A glutamate stands out from one helix of this site, surrounded by isoleucines and a leucine, with lysines farther along the same helix. It belongs to the target, a putative plasmid maintenance system antidote protein of the XRE family, from the Rhizobium/Agrobacterium group. The binder is a helical miniprotein of 86 residues.

Target sequence: MCLTKICLFGTFCGMDALSTFLGETGEKLSTFAVRIGRSPSTLSRAISGRRDPSIDLARDVERGTRGRVSTIQFIEICLKAQKRGASSLQEAAE

Starting binder: SLMKLVEEFFDAALDAKSLKELKKIVYDYIKIFEDYGAPYEEHLEEMRELVEASKSEKEFKKAQNKIMKIIVKIYIKIKEEEAKNQ

Computed backbone of the complex, before any changes:
């Protein structure tokens, strides 16, 4: 088992389907984003929960992974990340 | 299974080609979920209100995007309940 301390290579902790795909293919997230016609920032912000994902982005991800990451799975990744971010930052409200 | 049902709903909504078709799909699946007795009433009502508020085909893509995200919220709840029971 790899050390959790090496999560520096992306969102390794909580191995989602996209992280699994990128790990198996050796492709960087930024390279993958460009390959599917998107900016690395757009993809990075969506999967970290800082930006609401579009369905079109999710379809591009599914196509770019040849179905390994389905449209519904990608939206799930993004929405879960939104909940995680909202929980940790809500204390700053008010 | 409930998981297959929500995945079918998502795929149907994604494949809809008009607001009219999207509304029919949403109403059909709301009824299926209600007959199943599933506890997703808030999400089902949100979808019902959204399609009823959408009046023209110009609103189709916006409604479709919103509906599909609500379906994913139901999908997440189903997965959480299954993990809790295992």
């Amino acid at each position: 088992m790899c050390l959790t301390k090496i999560c520096l290579f992306g969102t390794f902790c909580g191995m989602d389907a996209l992280s699994t795909f990128l790990g198996e293919t050796g492709e960087k997230l930024s390279t993958f984003a460009v390959r599917i016609g998107r900016s690395p920032s757009t993809l990075s912000r969506a999967i970290s929960g800082r930006r609401d994902p579009s369905i079109d982005l999710a379809r591009d991800v599914e196509r770019g992974t040849r179905g390994r990451v389905s449209t519904i799975q990608f939206i799930e990744i993004c929405l879960k990340a939104q909940k995680r971010g909202a929980s940790s930052l809500q204390e700053a409200a008010e | 299974s409930l998981m297959k049902l929500v995945e079918e709903f998502f795929d149907a909504a994604l494949d809809a080609k008009s607001l009219k078709e999207l509304k029919k799909i949403v109403y059909d699946y709301i009824k299926i979920f209600e007959d199943y007795g599933a506890p997703y009433e808030e999400h089902l009502e949100e979808m019902r209100e959204l399609v009823e508020a959408s009046k023209s085909e110009k609103e189709f893509k916006k409604a479709q995007n919103k509906i599909m995200k609500i379906i994913v919220k139901i999908y997440i709840k189903i997965k959480e309940e299954e993990a809790k029971n295992q």

Every structure and binding effect described here is computed, and none is an experimental finding. Each round is compared with the working design, the best one so far, and all substitutions are in the binder.

## Round 1: M68D+E80Y

Binder Met68, on helix 4, rests against target Ile55, while binder Glu80 grazes target Lys83. What does M68D+E80Y do to predicted affinity?

It lowers it. Asp68 only brushes Ile55, and Tyr80 makes no lasting contact. A carboxylate may be unwelcome beside isoleucine, but either substitution could be responsible.

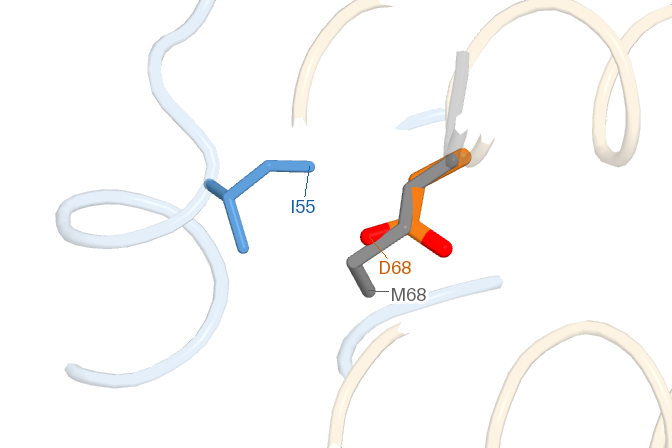
M68D beside target Ile55, with the old side chain gray, the new one orange and target residues blue. These views use one predicted model apiece and draw its polar contacts as dashes; the discussion ignores those that don't recur across predictions.

## Round 2: F10E+K69M

Phe10, on the binder's helix 1, lies against target Thr71 and Ile72. Binder Lys69 forms a salt bridge with target Asp52 and a hydrogen bond to the backbone of Pro53. Does F10E+K69M sacrifice predicted binding strength?

Yes, a great deal, and the binder can no longer be placed reliably. Putting a charge on a largely nonpolar patch and removing a salt bridge are both plausible causes.

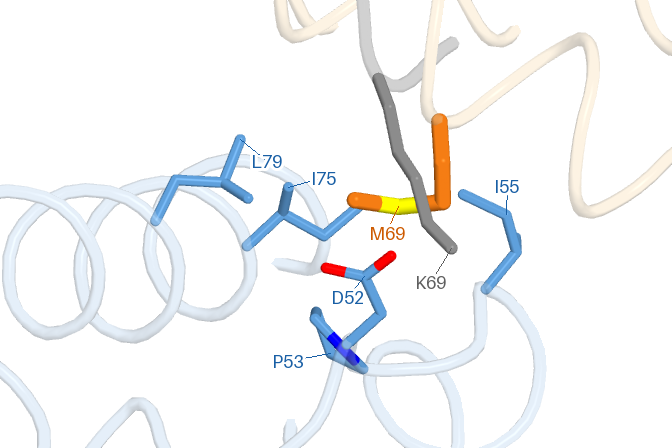
K69M with target Asp52, Pro53, Ile55, Ile75 and Leu79.

## Round 3: F10V+K61R

Binder Phe10 covers target Thr71 and Ile72, whereas binder Lys61 has no steady partner. Is the F10V+K61R variant modelled as a tighter or a looser binder?

Much looser, with an uncertain position on the target. Valine is probably too short to replace the ring, though K61R is not tested separately.

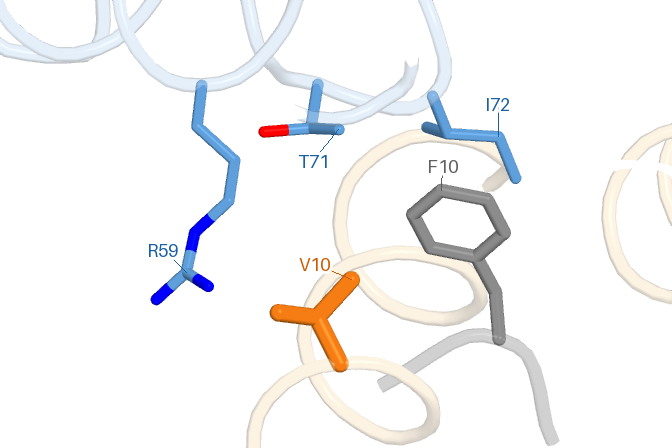
F10V, laid onto the earlier design's pose, with target Arg59, Thr71 and Ile72.

## Round 4: K73R

Binder Lys73, on helix 4, just reaches target Leu79. Should we expect K73R to boost binding?

Yes, a boost is predicted, and K73R enters the working design. Arg73 keeps the positive charge and touches Leu79 just as lightly, so the contacts do not explain the gain.

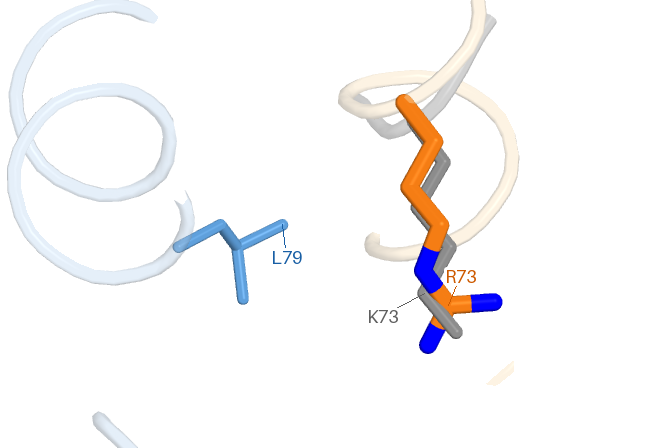
K73R beside target Leu79.

## Round 5: Y75K

Binder Tyr75 leans on target Ile72 and Glu76. A colleague thinks Y75K will be predicted to bind more poorly. Is that true?

No, computed binding is comparable, and the working design keeps tyrosine. Lys75 meets the same residues and adds a salt bridge with Glu76. Its long carbon chain and charged tip may together make up for the missing ring.

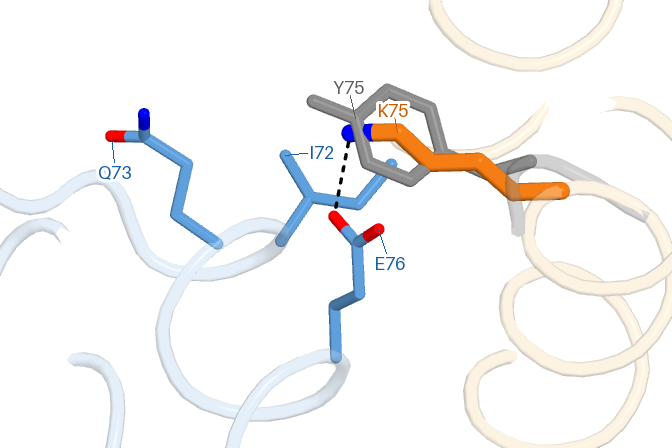
Y75K with target Ile72, Gln73 and Glu76.

## Round 6: Y75F+I76V

Binder Tyr75 contacts target Ile72 and Glu76, and binder Ile76 sits against target Glu76 and Lys80. If Y75F+I76V were made, would predicted binding suffer?

Yes, severely. Both new residues keep the old partners, and binder Val72 even gains contact with target Ile72. Only a hydroxyl and a methyl group are gone, and the contacts leave the size of the loss unexplained.

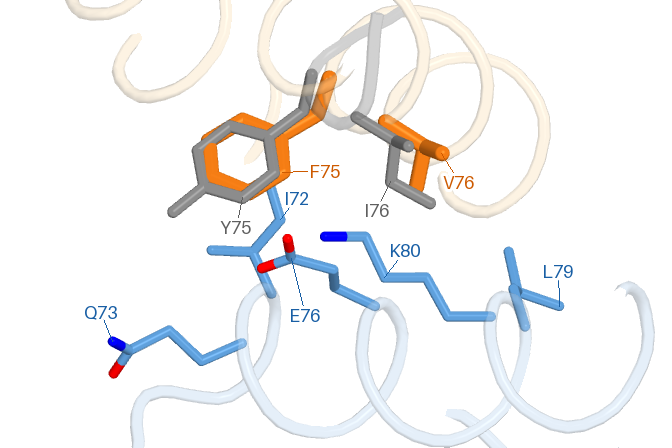
Y75F+I76V with target Ile72, Gln73, Glu76, Leu79 and Lys80.

## Round 7: I76H

Binder Ile76 lies along the side chains of target Glu76 and Lys80. What does I76H do to modelled affinity?

It lowers it sharply. Yet His76 keeps both neighbours and hydrogen bonds to Glu76, while binder Lys69 gains contact with target Leu79. The rigid ring may be awkward here, although the contacts show no clear fault.

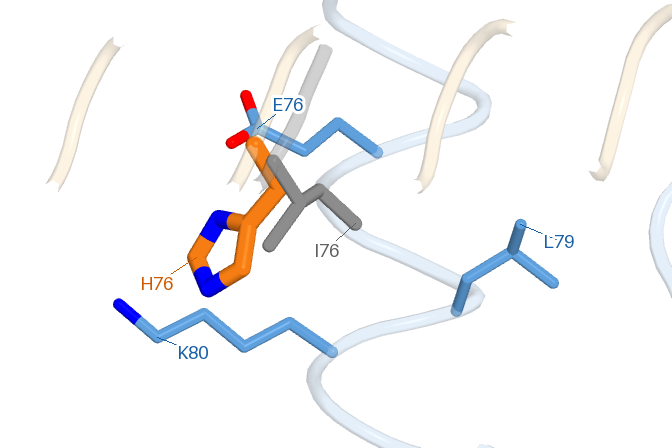
I76H with target Glu76, Leu79 and Lys80.

## Round 8: K69Y+Y75R

Binder Lys69 bonds to target Asp52 and the Pro53 backbone, and binder Tyr75 rests on target Ile72 and Glu76. Does K69Y+Y75R sacrifice computed binding strength?

Yes, heavily. Tyr69 retains the backbone hydrogen bond and lies against Asp52 and Ile75, but cannot form the salt bridge. Arg75 touches Ile72 and pairs with Glu76. Since lysine is tolerated at 75, the lost charge at 69 is the likelier cause, though it is not isolated.

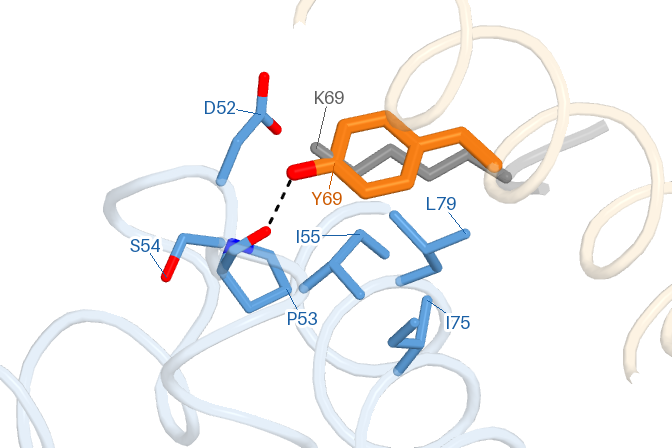
K69Y with target Asp52, Pro53, Ser54, Ile55, Ile75 and Leu79.

## Round 9: V72I+R73Q

Binder Val72 nestles among target Ile75, Glu76 and Leu79, and binder Arg73 skims that same leucine. Is V72I+R73Q predicted to bind more tightly or more loosely?

Far more loosely, and no dependable arrangement of the complex emerges. The extra methyl group may crowd a snug spot, but the variant also gives up the arginine that helped in round 4.

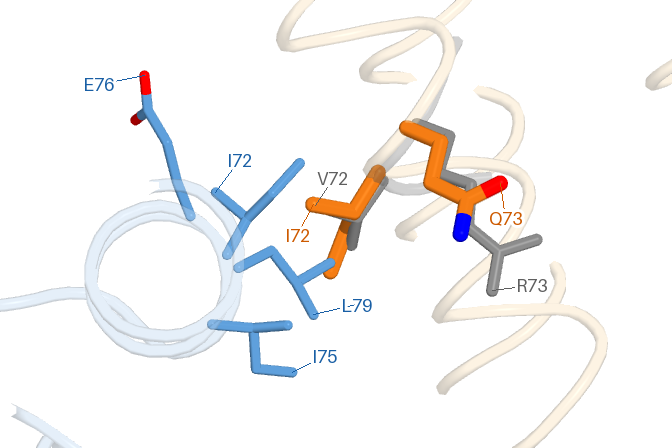
V72I+R73Q with target Ile72, Ile75, Glu76 and Leu79.

## Round 10: F10L+I76V

Binder Phe10 contacts target Thr71 and Ile72, and binder Ile76 contacts target Glu76 and Lys80. Should we expect a boost from F10L+I76V?

No, expect a steep decline, with the binder's placement in doubt. Both side chains stay hydrophobic but shrink. Leucine may cover too little of the ring's patch, although I76V also appears in the loss of round 6.

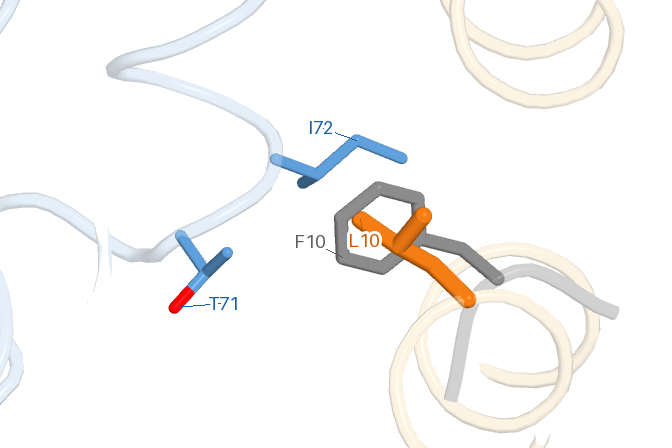
F10L with target Thr71 and Ile72.

## Round 11: L14Y+V72I

In the working design, Leu14 on helix 1 only grazes target Ile55 and Arg59, while binder Val72 fits against target Ile75, Glu76 and Leu79. Is a colleague right to expect poorer binding from L14Y+V72I?

Yes, predicted binding is far poorer, and the model cannot settle on a pose. Both substitutions add bulk, so crowding at either position is a reasonable guess.

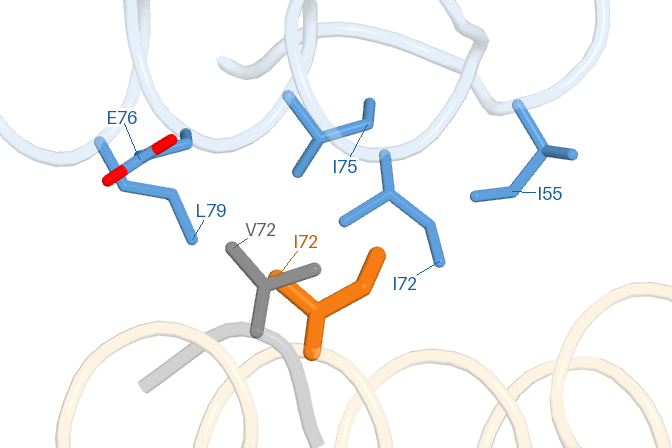
V72I with target Ile55, Ile72, Ile75, Glu76 and Leu79.

## Round 12: N65D+M68A

Binder Asn65 lightly touches target Ile55, and binder Met68 presses against it. Would modelled binding suffer with N65D+M68A?

No, it is predicted to improve, and both substitutions join the working design. Ala68 only brushes Ile55, and Asp65 sits near the like charge of target Asp52, neither an obvious benefit. However, binder Leu14 now settles against Ile55 and makes a backbone hydrogen bond with target Arg59. Trimming the methionine may let helix 1 approach, though the credit belongs to the pair.

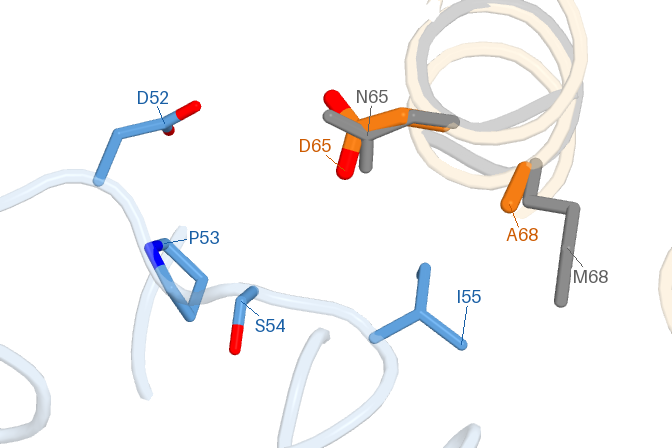
N65D+M68A with target Asp52, Pro53, Ser54 and Ile55.

## Round 13: I76S

Binder Ile76 still spans target Glu76 and Lys80. What does I76S do to predicted affinity?

Nothing meaningful, so isoleucine stays. Ser76 loses Lys80 but touches and hydrogen bonds to Glu76, and binder Lys69 gains target Leu79. Histidine makes those same gains and fares badly, so they cannot be the whole explanation. Serine's small size may make it easier to accommodate.

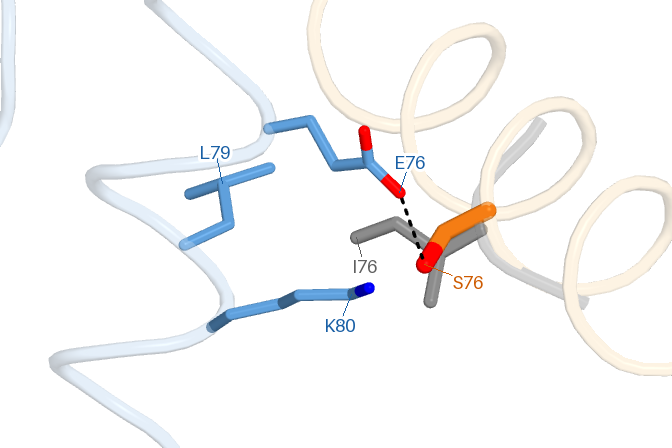
I76S with target Glu76, Leu79 and Lys80.

## Round 14: E7R+A63L

Neither Glu7 on the binder's helix 1 nor Ala63 on helix 4 has a steady target contact. Does E7R+A63L sacrifice binding strength?

No, computed strength is preserved, and the working design is unchanged. Arg7 and Leu63 also stay clear of the target, which probably explains why a charge reversal and added bulk matter so little.

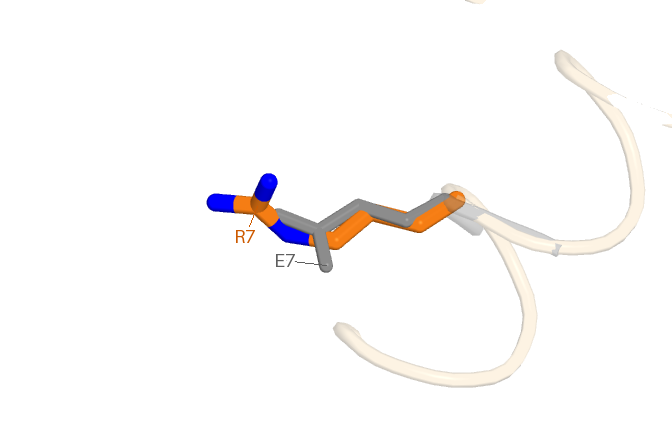
E7R, with no target residue close enough to be drawn.

## Round 15: F10T+V72I

Binder Phe10 now reaches target Thr71, Ile72 and Ile75, and binder Val72 meets target Ile75, Glu76 and Leu79. Is F10T+V72I modelled as tighter or looser?

Much looser. Thr10 keeps only Ile72, and the binder's new Ile72 keeps only Ile75. Binder Lys79 stops resting against target Glu76, and binder Asp65 is no longer near Asp52. A larger residue at 72 that touches less suggests it props the surfaces apart, while threonine probably leaves the ring's space unfilled.

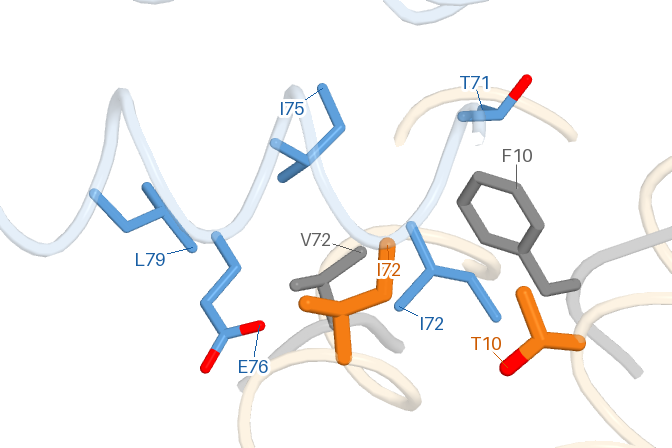
F10T+V72I with target Thr71, Ile72, Ile75, Glu76 and Leu79.

## Round 16: F10M

Binder Phe10 bridges target Thr71, Ile72 and Ile75. Should we expect F10M to boost binding?

No, a decline is predicted. Met10 holds only Ile72. Binder Val72 picks up that isoleucine too, but binder Lys79 loses its packing against target Glu76. This lone substitution suggests that the patch favors the breadth of an aromatic ring over a flexible hydrophobic chain.

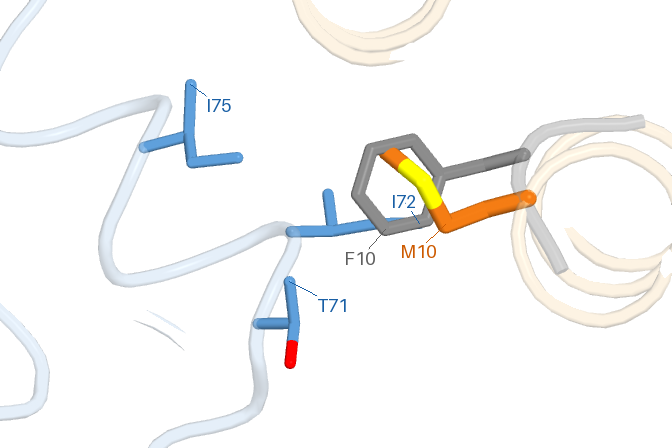
F10M with target Thr71, Ile72 and Ile75.

## Round 17: A68Q+K79E

Binder Ala68 skims target Ile55, and binder Lys79 lies against target Glu76 in a salt bridge. A colleague expects A68Q+K79E to bind more poorly. Do the predictions agree?

Yes, by a wide margin. Glu79 pairs with target Lys80 but faces the like charge of Glu76. Gln68 rests on Ile55, while binder Leu14 loses both Ile55 and its hydrogen bond with Arg59, and Phe10 loses Ile75. Charge repulsion and renewed bulk at 68 could each contribute.

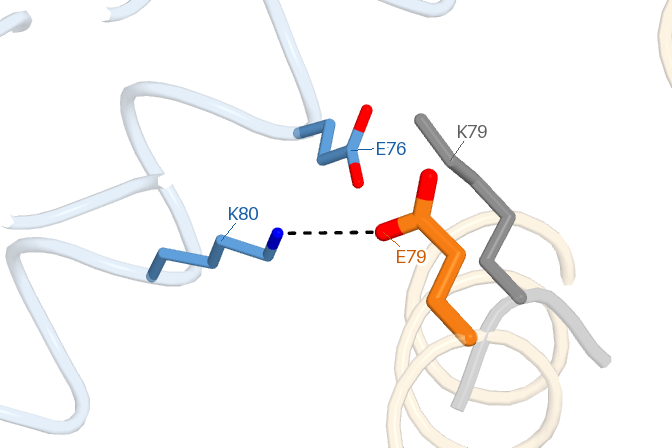
K79E with target Glu76 and Lys80.

## Round 18: L14P

Binder Leu14 contacts target Ile55 and makes a backbone hydrogen bond with Arg59. If L14P were made, would predicted binding suffer?

Yes, badly. Pro14 still touches Ile55, and binder Asp15 gains a salt bridge with Arg59, but the backbone hydrogen bond disappears. Proline probably distorts this part of helix 1, costing more than the new ion pair returns.

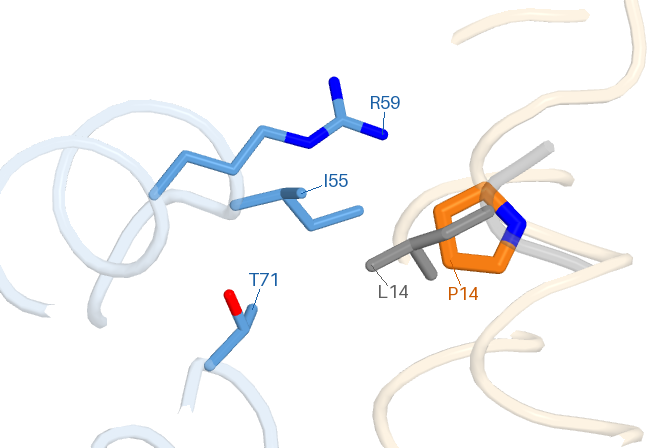
L14P with target Ile55, Arg59 and Thr71.

## Round 19: L14I+D65S

Binder Leu14 engages target Ile55 and Arg59, and binder Asp65 sits near the negative charge of target Asp52. What does L14I+D65S do to computed affinity?

It raises it, and both substitutions are carried forward. Ile14 keeps the backbone hydrogen bond and fits against Ile55, Arg59 and Thr71, while binder Asp15 forms a salt bridge with Arg59. Ser65 brushes Ile55 and removes the like-charge pairing. Better packing and less repulsion may both help, in unknown shares.

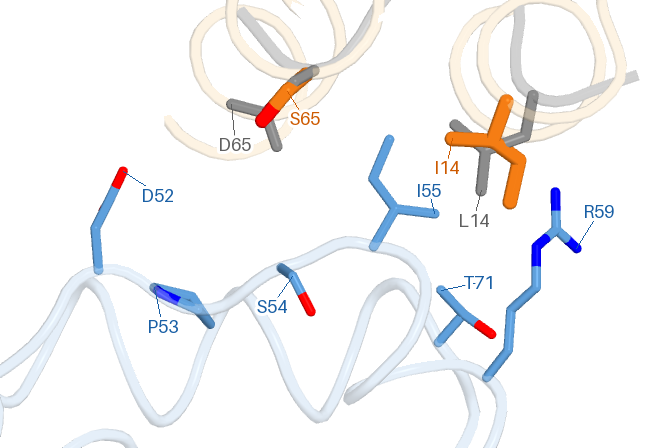
L14I+D65S with target Asp52, Pro53, Ser54, Ile55, Arg59 and Thr71.

## What the predictions favor

The best design overall comes from round 19 and carries L14I+N65S+M68A+K73R. It is predicted to bind far better than the starting design, with a confidently modelled interface.

Final binder: SLMKLVEEFFDAAIDAKSLKELKKIVYDYIKIFEDYGAPYEEHLEEMRELVEASKSEKEFKKAQSKIAKIIVRIYIKIKEEEAKNQ

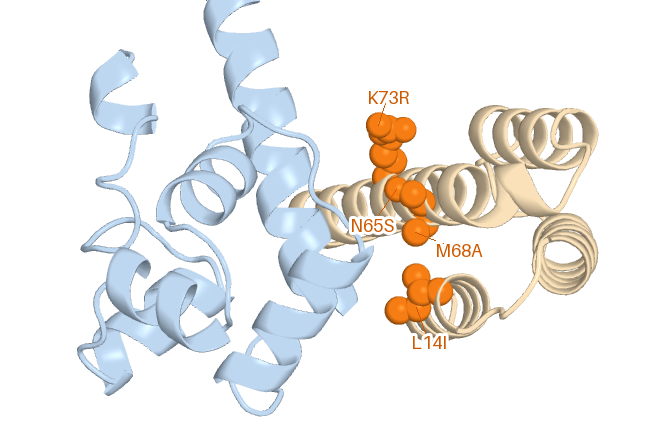
The whole final complex, with the target pale blue, the binder pale orange and side chains that differ from the start as orange spheres.

Binder helices 1 and 4 carry the interface. On helix 1, the predictions favor phenylalanine at 10 to cover target Thr71, Ile72 and Ile75. Position 14 suits a branched hydrophobic residue beside target Ile55, with its backbone free to bond to Arg59, which also pairs with binder Asp15.

On helix 4, they favor small, neutral residues at 65 and 68 and valine at 72, though these preferences rest on paired substitutions. The best design keeps Lys69 for target Asp52 and Pro53, Lys79 for target Glu76, and Glu80 for target Lys83. Arginine is preferred to lysine at 73 for reasons the contacts do not reveal. Around target Glu76 there is some freedom, with tyrosine or lysine serving at binder 75 and isoleucine or serine at 76.

The predictions argue against smaller or nonaromatic residues at 10, proline at 14 and histidine at 76. Less certainly, they also discourage tyrosine at 14, isoleucine at 72, valine at 76, and loss of the positive charge at 69 or 79. A new salt bridge or hydrogen bond is no guarantee of better predicted binding, and seems to count for little if the surrounding fit is disturbed.